The target is the protease inhibitor Inh from Terriglobia.

Its sequence is: MKTALTLFAITVLPAAAADISGSWKLDGHLENVQIHRVCTLQQTDHKLSGKCKNATDEVVLAGEVDGNNVVWKYEVTYDGSKLTLTFNGTLESATVKGSIETPGAKGDFTATKQ

We start from this 76-residue minibinder: SLSKEEIIEIIFRIAFREIEKAKKESGKDKKTIRRLLRKKERDLEEKFKERGYEDEKEKVVLRFRTLAILLLNEID

Here is the predicted structure of the unmutated complex.
Amino acid sequence: MKTALTLFAITVLPAAAADISGSWKLDGHLENVQIHRVCTLQQTDHKLSGKCKNATDEVVLAGEVDGNNVVWKYEVTYDGSKLTLTFNGTLESATVKGSIETPGAKGDFTATKQ
Amino acid sequence: SLSKEEIIEIIFRIAFREIEKAKKESGKDKKTIRRLLRKKERDLEEKFKERGYEDEKEKVVLRFRTLAILLLNEID
């Protein structure tokens, strides 16, 4: 008496989606003030985390991804004064472009994958 | 004649140029920079009060603080 039970495991692999994870060169400005950082990003589902650094400090980045729309924030400090920057951008190929918002000024940025 | 917005921009640029200049010349002396920031912020507030621009004062001071923090954060 032979019992042949063949189990077919259907493995549904998610389609490879564009992933913002990696190292990015962030270049932006608010008026005459330039912003240059290297950011290492990790995407898990729709959540974005990471760190950005310049010659002075390293800041923690947090945000979200919804399709090609990317939003993140980080906080900079000078002499105990703190400022949060919000980045709203659109991912296209290896580039994110968009706006920078702060309480006191607005700007623009480009992030390029390294 | 200059509009209110043009006058505000001139007042702002004069004050912010002093921060830019101090960054270039003394870069790492946070105590001197802190004193200059406080002084220029007070100067902005006084000029706005003198001209009757009280409604615009808070926004311009916030702009000054924002840009100063960003500018100075880019120095080691």

Every structure and every shift in binding here is a computational prediction, unconfirmed by measurement.

We begin with L67M/L70F, which is predicted to weaken binding greatly. In the starting design, both leucines sit on the binder's third helix: L67 rests against the target's L30, E31, V33 and A105, and L70 against its L30, L83 and L85. The altered binder cannot be placed reliably, so we have no new contacts to read. Perhaps the replacements fit this largely hydrophobic patch badly.

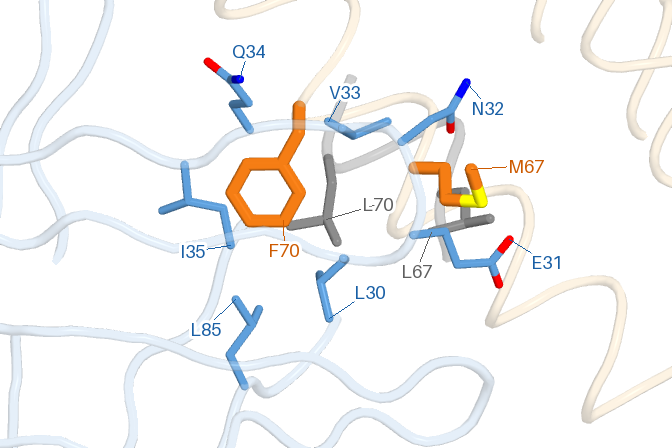
L67M/L70F near target L30, V33 and L85, with old side chains in gray, new ones in orange and target residues in blue. Throughout, dashed lines are the polar contacts of just the one model drawn; only those that persist from model to model count as bonds in the text.

Again from the start, we make R34T/N73T, and predicted affinity increases. On the second helix, T34 replaces a salt bridge to target D79 with a hydrogen bond and close packing. On the third, T73 gives up asparagine's side-chain hydrogen bonds, lies against target V76 and Y78, and bonds to target N54 through its backbone. Threonine's methyl group may suit those nonpolar surfaces, though neither substitution is tested alone. We carry both forward.

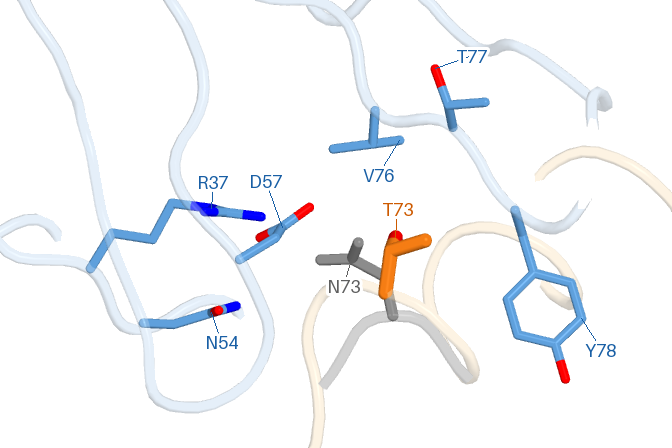
N73T among target R37, N54, D57, V76 and Y78.

Adding K31E/I33M/T34K to the best design so far gives a poorer predicted binder. Position 31 loses its salt bridge to target D79, although K34 forms one, and M33 only grazes target Y78, where isoleucine sat snugly. The binder's K30 also lets go of both residues. One reading is that an acid is unwelcome near this acidic loop.

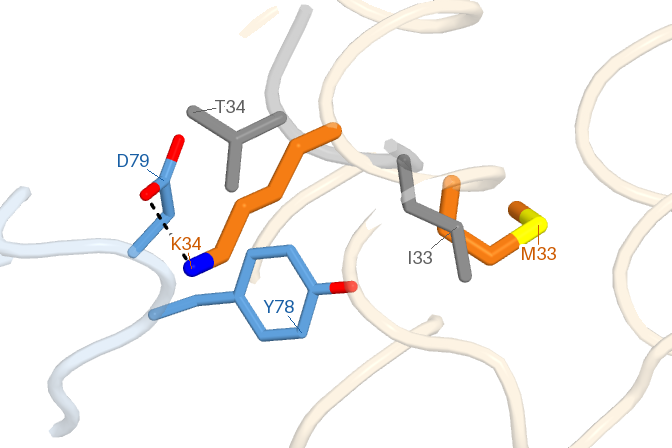
I33M/T34K beside target Y78 and D79.

For K30L/L71I, the predicted effect is negative. The binder's new L30 stays against target Y78 and adds a backbone hydrogen bond, but loses lysine's contact with target D79. Its I71 meets target V33 more fully than leucine did. Meanwhile, binder I69 and T73 come away from target S81 and Y78, losses that may outweigh the gains.

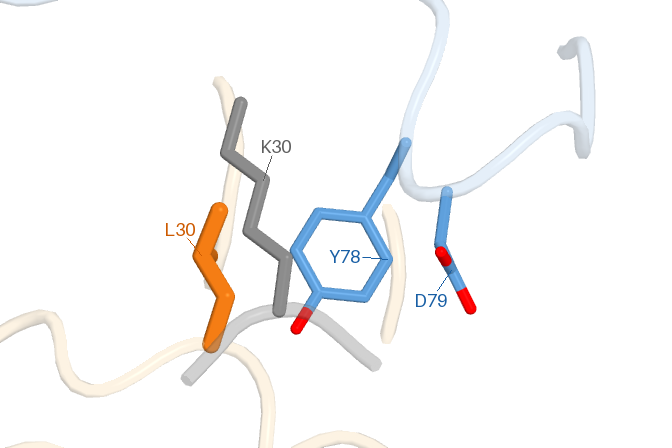
K30L next to target Y78 and D79.

With R13Q/L70M/L72I, predicted affinity decreases. On the first helix, neutral Q13 cannot keep arginine's salt bridge to target E31. M70 stays in the hydrophobic patch, trading target V33 for I35, and I72 still touches target Y78. The missing charge pair is a plausible cause, but the two changes of shape could also contribute.

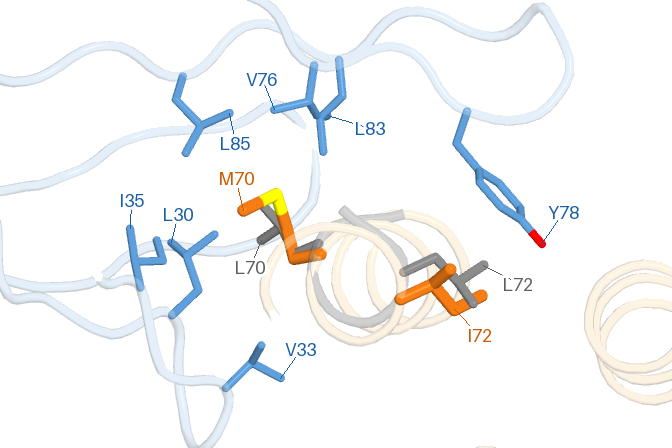
L70M/L72I with target L30, V33, I35, Y78, L83 and L85.

The K30E/I33G/T34R design is less likely to bind, by the model. R34 restores a salt bridge to target D79, but E30 holds only a backbone hydrogen bond to target Y78, and G33 has no side chain to cover that ring. Glycine also tends to destabilize helices, and the new glutamate may repel the target's aspartate.

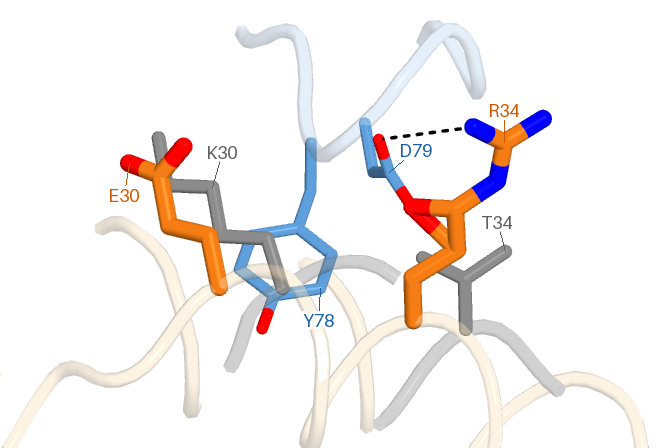
K30E/T34R alongside target Y78 and D79.

Now take R63Q/L72V, both on the third helix: predicted affinity decreases sharply. Q63 touches target G104 instead of pairing with target E31, and the binder's R13 loses its bridge to that glutamate too. V72 keeps leucine's contact with target Y78. Losing both salt bridges looks costly, though valine, shorter and less comfortable in a helix, may share the blame.

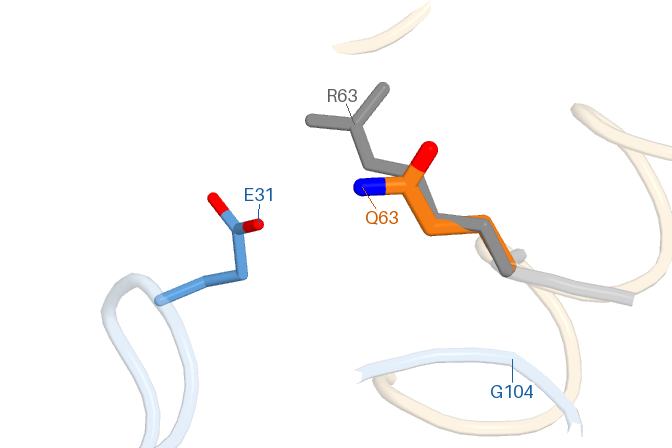
R63Q with target E31 and G104.

R13E/T66Y makes a far poorer predicted binder. E13 carries the same charge as target E31, and their contact disappears. On the third helix, T66 nestled against target L83, T102 and G104, hydrogen bonding to the glycine's backbone. Y66 loses that bond and touches only target L83 and P103, which suggests that a large ring cannot do the small threonine's job.

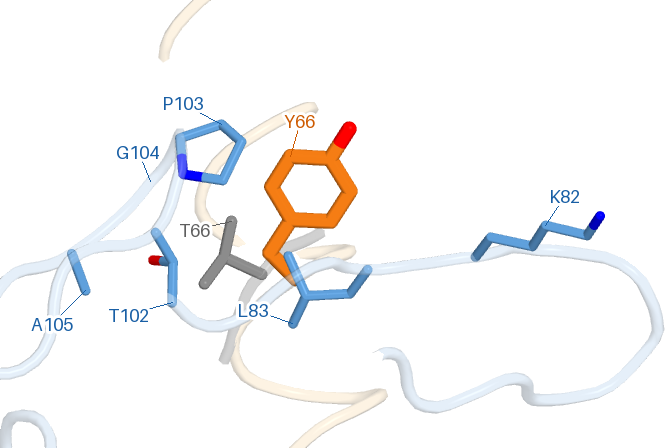
T66Y near target L83, T102, P103 and G104.

The combination R13I/R63N/E74Q is predicted to weaken binding. Both salt bridges to target E31 go: I13 finds no lasting partner, while N63 makes hydrogen bonds to that glutamate and the target's G104 backbone. In the binder's tail, Q74 exchanges a salt bridge with target R37 for a hydrogen bond to the target's H36 backbone. These neutral bonds apparently fail to make up the difference.

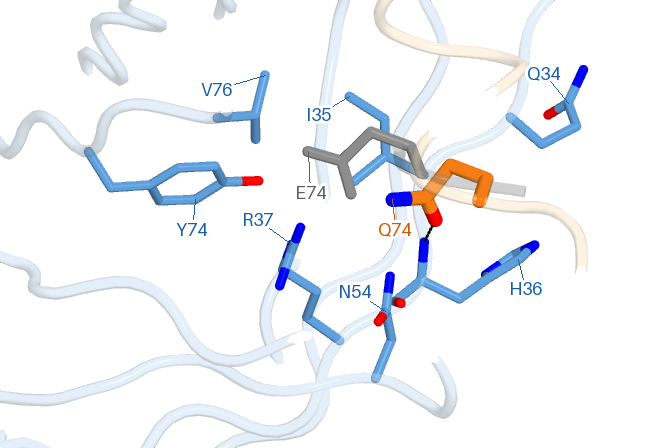
E74Q among target I35, H36, R37 and Y74.

When we try L70Y/E74K, the predicted effect is strongly negative. Y70 leaves target L30 and L83 for I35 and V76, bringing a polar hydroxyl into hydrophobic surroundings. K74 loses glutamate's bridge to target R37 and its hydrogen bond to target Y74, and merely skims the surface. The bulkier ring, the reversed charge or both could be responsible.

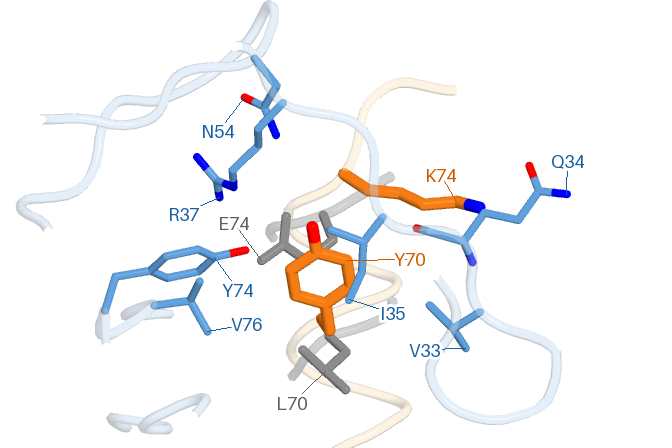
L70Y/E74K with target V33, I35, R37, Y74 and V76.

L62R/L67V leaves the design much less likely to bind, by the model. On the third helix, R62 keeps contact with target G104 and adds P103, while the shorter V67 retains target E31 but no longer reaches L30. Binder I33 and T73 also slip off target Y78. Leucine's reach at 67 may matter, although we cannot separate it from the added charge at 62.

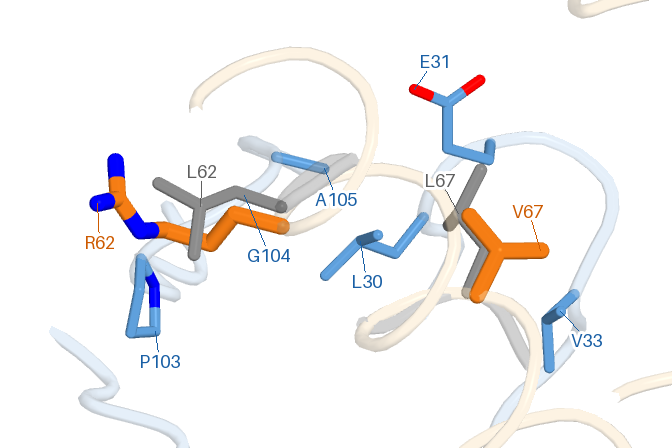
L62R/L67V near target L30, E31, P103 and G104.

Next comes I69E/L72R, and predicted affinity decreases steeply. The binder's I69 lay against target S81 and L83, which E69 scarcely reaches. R72 still meets target Y78, but the second helix loses contacts with that tyrosine and with target D79. Two hydrophobic side chains have become charged, and stripping water from them at the interface is probably expensive.

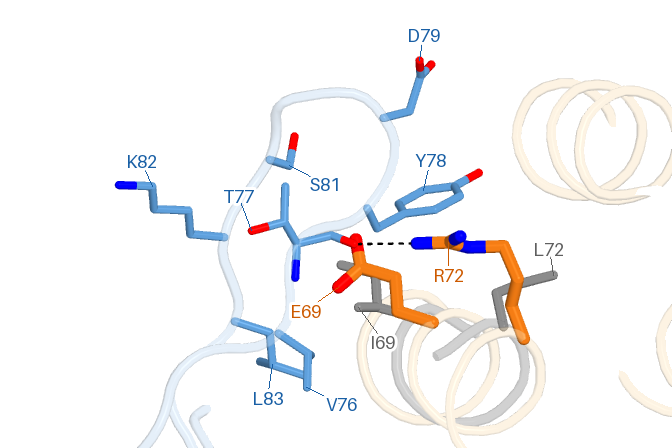
I69E/L72R beside target Y78, D79, S81 and L83.

With I33A/E74S, predicted binding is essentially unchanged. Alanine, small as it is, still touches target Y78. S74 gives up the salt bridge to target R37 and the contacts with target I35 and Y74, while binder F16 gains contact with target V33. That bridge seems less important than it looks. We keep R34T/N73T as the best design so far.

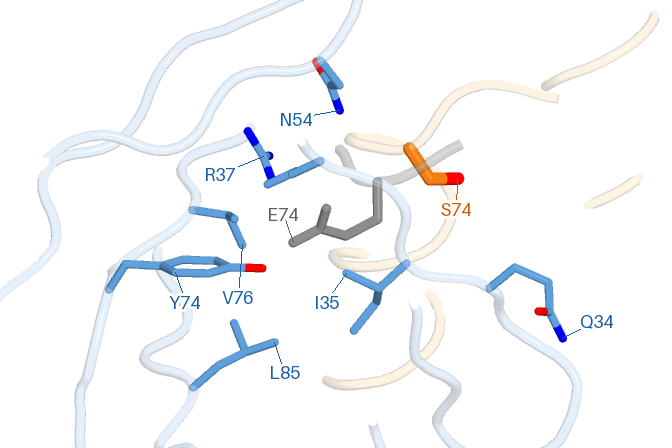
E74S with target Q34, I35, R37, N54 and Y74.

K31R/R63I/D76R yields a poorer predicted binder. R31 only brushes target D79, where lysine made a salt bridge, and R76, at the binder's end, loses faint contacts with target A55 and T56. I63 lies against target G104, and target E31 again loses both arginine partners. New contacts from the binder's I8 and F12 seem insufficient to replace those charge pairs.

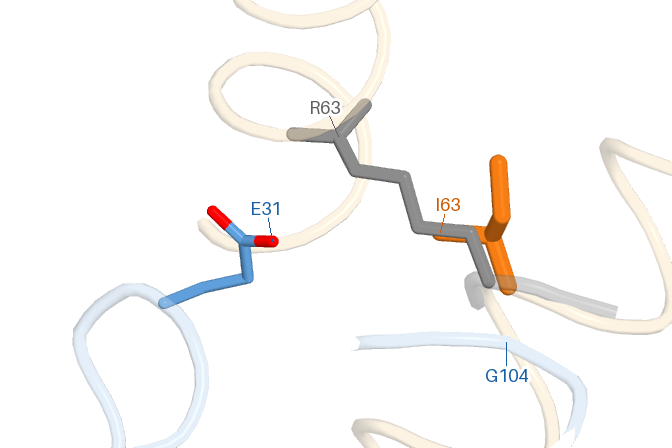
R63I beside target E31 and G104.

The predicted effect of T32L/I33M/E74Q is about neutral. Position 32 has no stable contact with the target before or after, and M33 takes over isoleucine's place against target Y78. Q74 loses the bridge to target R37 and keeps only glancing contacts. Again the design appears to manage without that glutamate, but we carry nothing forward.

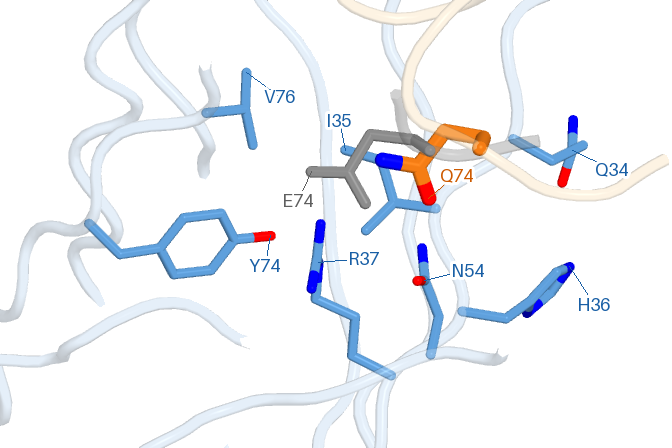
E74Q near target Q34, I35, H36, R37 and N54.

We turn to T34K/F48L/I75P, which is predicted to strengthen binding. K34 stays against target D79, now hydrogen bonding to its backbone and to target S81. In the tail, I75 touched target V33, whereas P75 settles against target N54, A55 and T56. Position 48, on the second helix, stays out of contact. Lysine's reach or proline's rigidity may help, and an indirect effect of L48 is possible. All three join the best design so far.

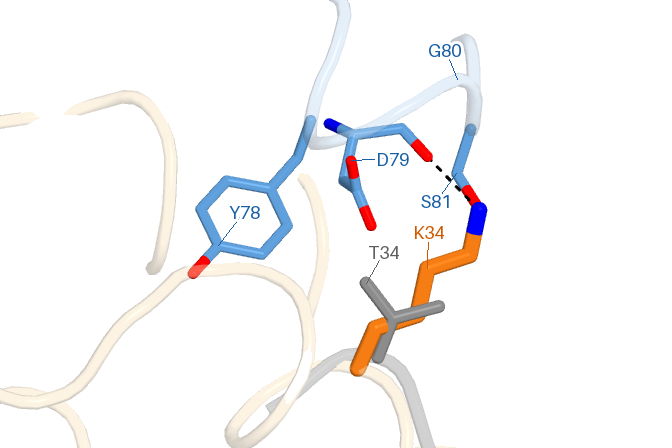
T34K with target Y78, D79, G80 and S81.

On this new background, F16M/E74Q leaves predicted affinity about where it was. M16, on the first helix, loses phenylalanine's contact with target V33. Q74 gives up the bridge to target R37 and the hydrogen bond to the target's H36 backbone, touching that strand only lightly. Neither original side chain seems essential, and the contacts do not explain why these losses cost so little.

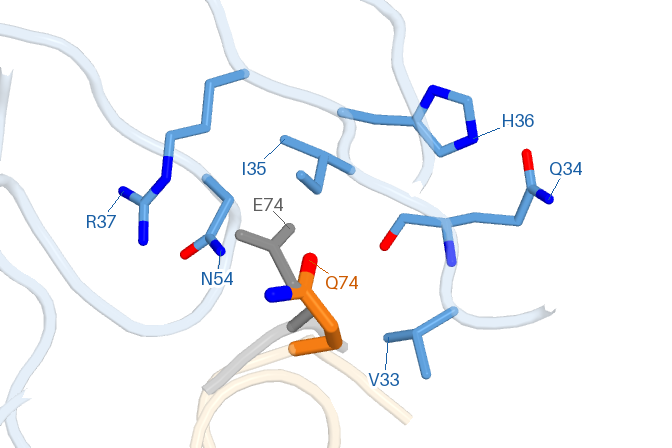
E74Q alongside target V33, I35, H36 and R37.

A design carrying L67S/E74S is less likely to bind, by the model. L67 covered target L30, E31 and V33, while the small, polar S67 hardly reaches the latter two. S74 loses the bridge to target R37, and binder R13 loses its bridge to target E31. Since serine at 74 was tolerated earlier, the missing leucine is the likelier cause.

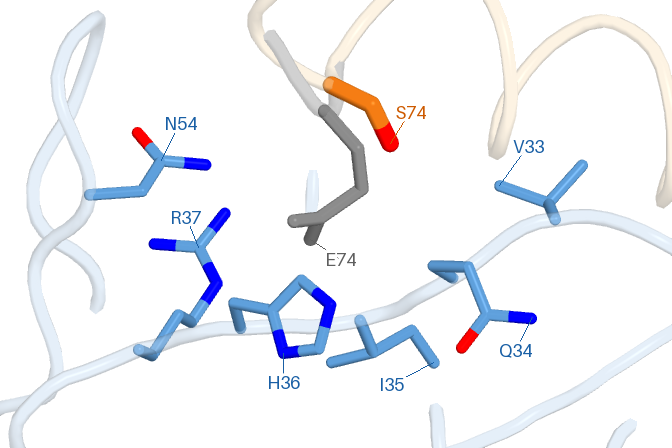
E74S among target V33, Q34, H36, R37 and N54.

For T66Y/L72V, the predicted effect is large and negative. Y66 keeps threonine's neighbors and adds target P103, yet again loses the hydrogen bond to the target's G104 backbone. V72 still touches target Y78, but binder K30 and I33 come away from it. Each substitution has appeared in another much poorer predicted binder, and neither alone, so both remain suspects.

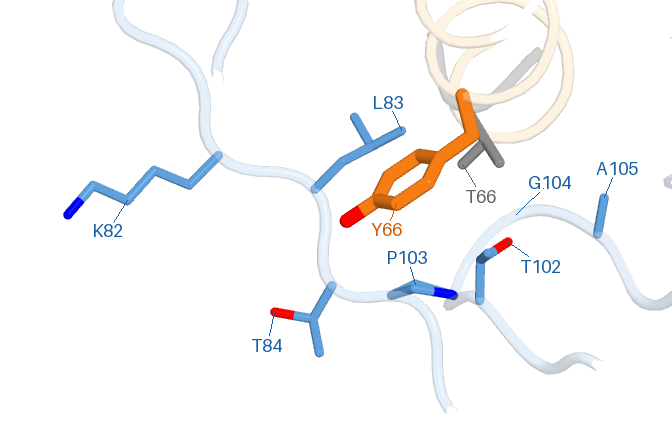
T66Y beside target L83, T102, P103 and G104.

The best design overall therefore differs from the start by R34K/F48L/N73T/I75P, with position 34 passing through threonine on the way. It is a better predicted binder than the starting design, and its interface is modelled with confidence.

Here is its sequence: SLSKEEIIEIIFRIAFREIEKAKKESGKDKKTIKRLLRKKERDLEEKLKERGYEDEKEKVVLRFRTLAILLLTEPD

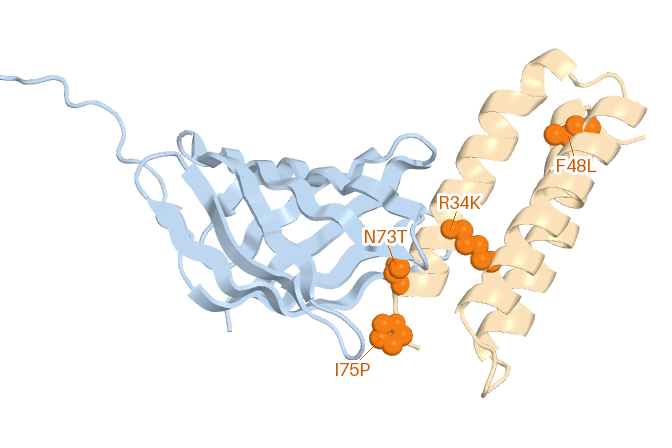
The whole final complex, with the target in pale blue, the binder in pale orange and the side chains of R34K/F48L/N73T/I75P as orange spheres.

So what does this target want? The substitutions came in groups, so these preferences are inferences. The predictions favor an interface carried by the binder's third helix, with leucines at 67 and 70 against the hydrophobic patch around target L30 and V33, isoleucine at 69 against target L83, and leucine at 72 against target Y78. They favor a small hydroxyl side chain, threonine, at binder position 66, bonded to the target's G104 backbone, and arginines at 13 and 63 to pair with target E31.

Around that core, the predictions favor covering the target's Y78 and D79 loop from the second helix, with lysine at 30, a nonpolar side chain at 33 and a hydrogen bond donor at 34. Threonine at 73 and proline at 75 each belong to an improved design, while binder position 74 accepts glutamine or serine in place of glutamate.

They disfavor designs with aromatic rings at binder positions 66 or 70, shorter side chains at 67 or 72, charges at 69 and 72 together, acids at 30 or 31 near target D79, or the loss of either arginine facing target E31.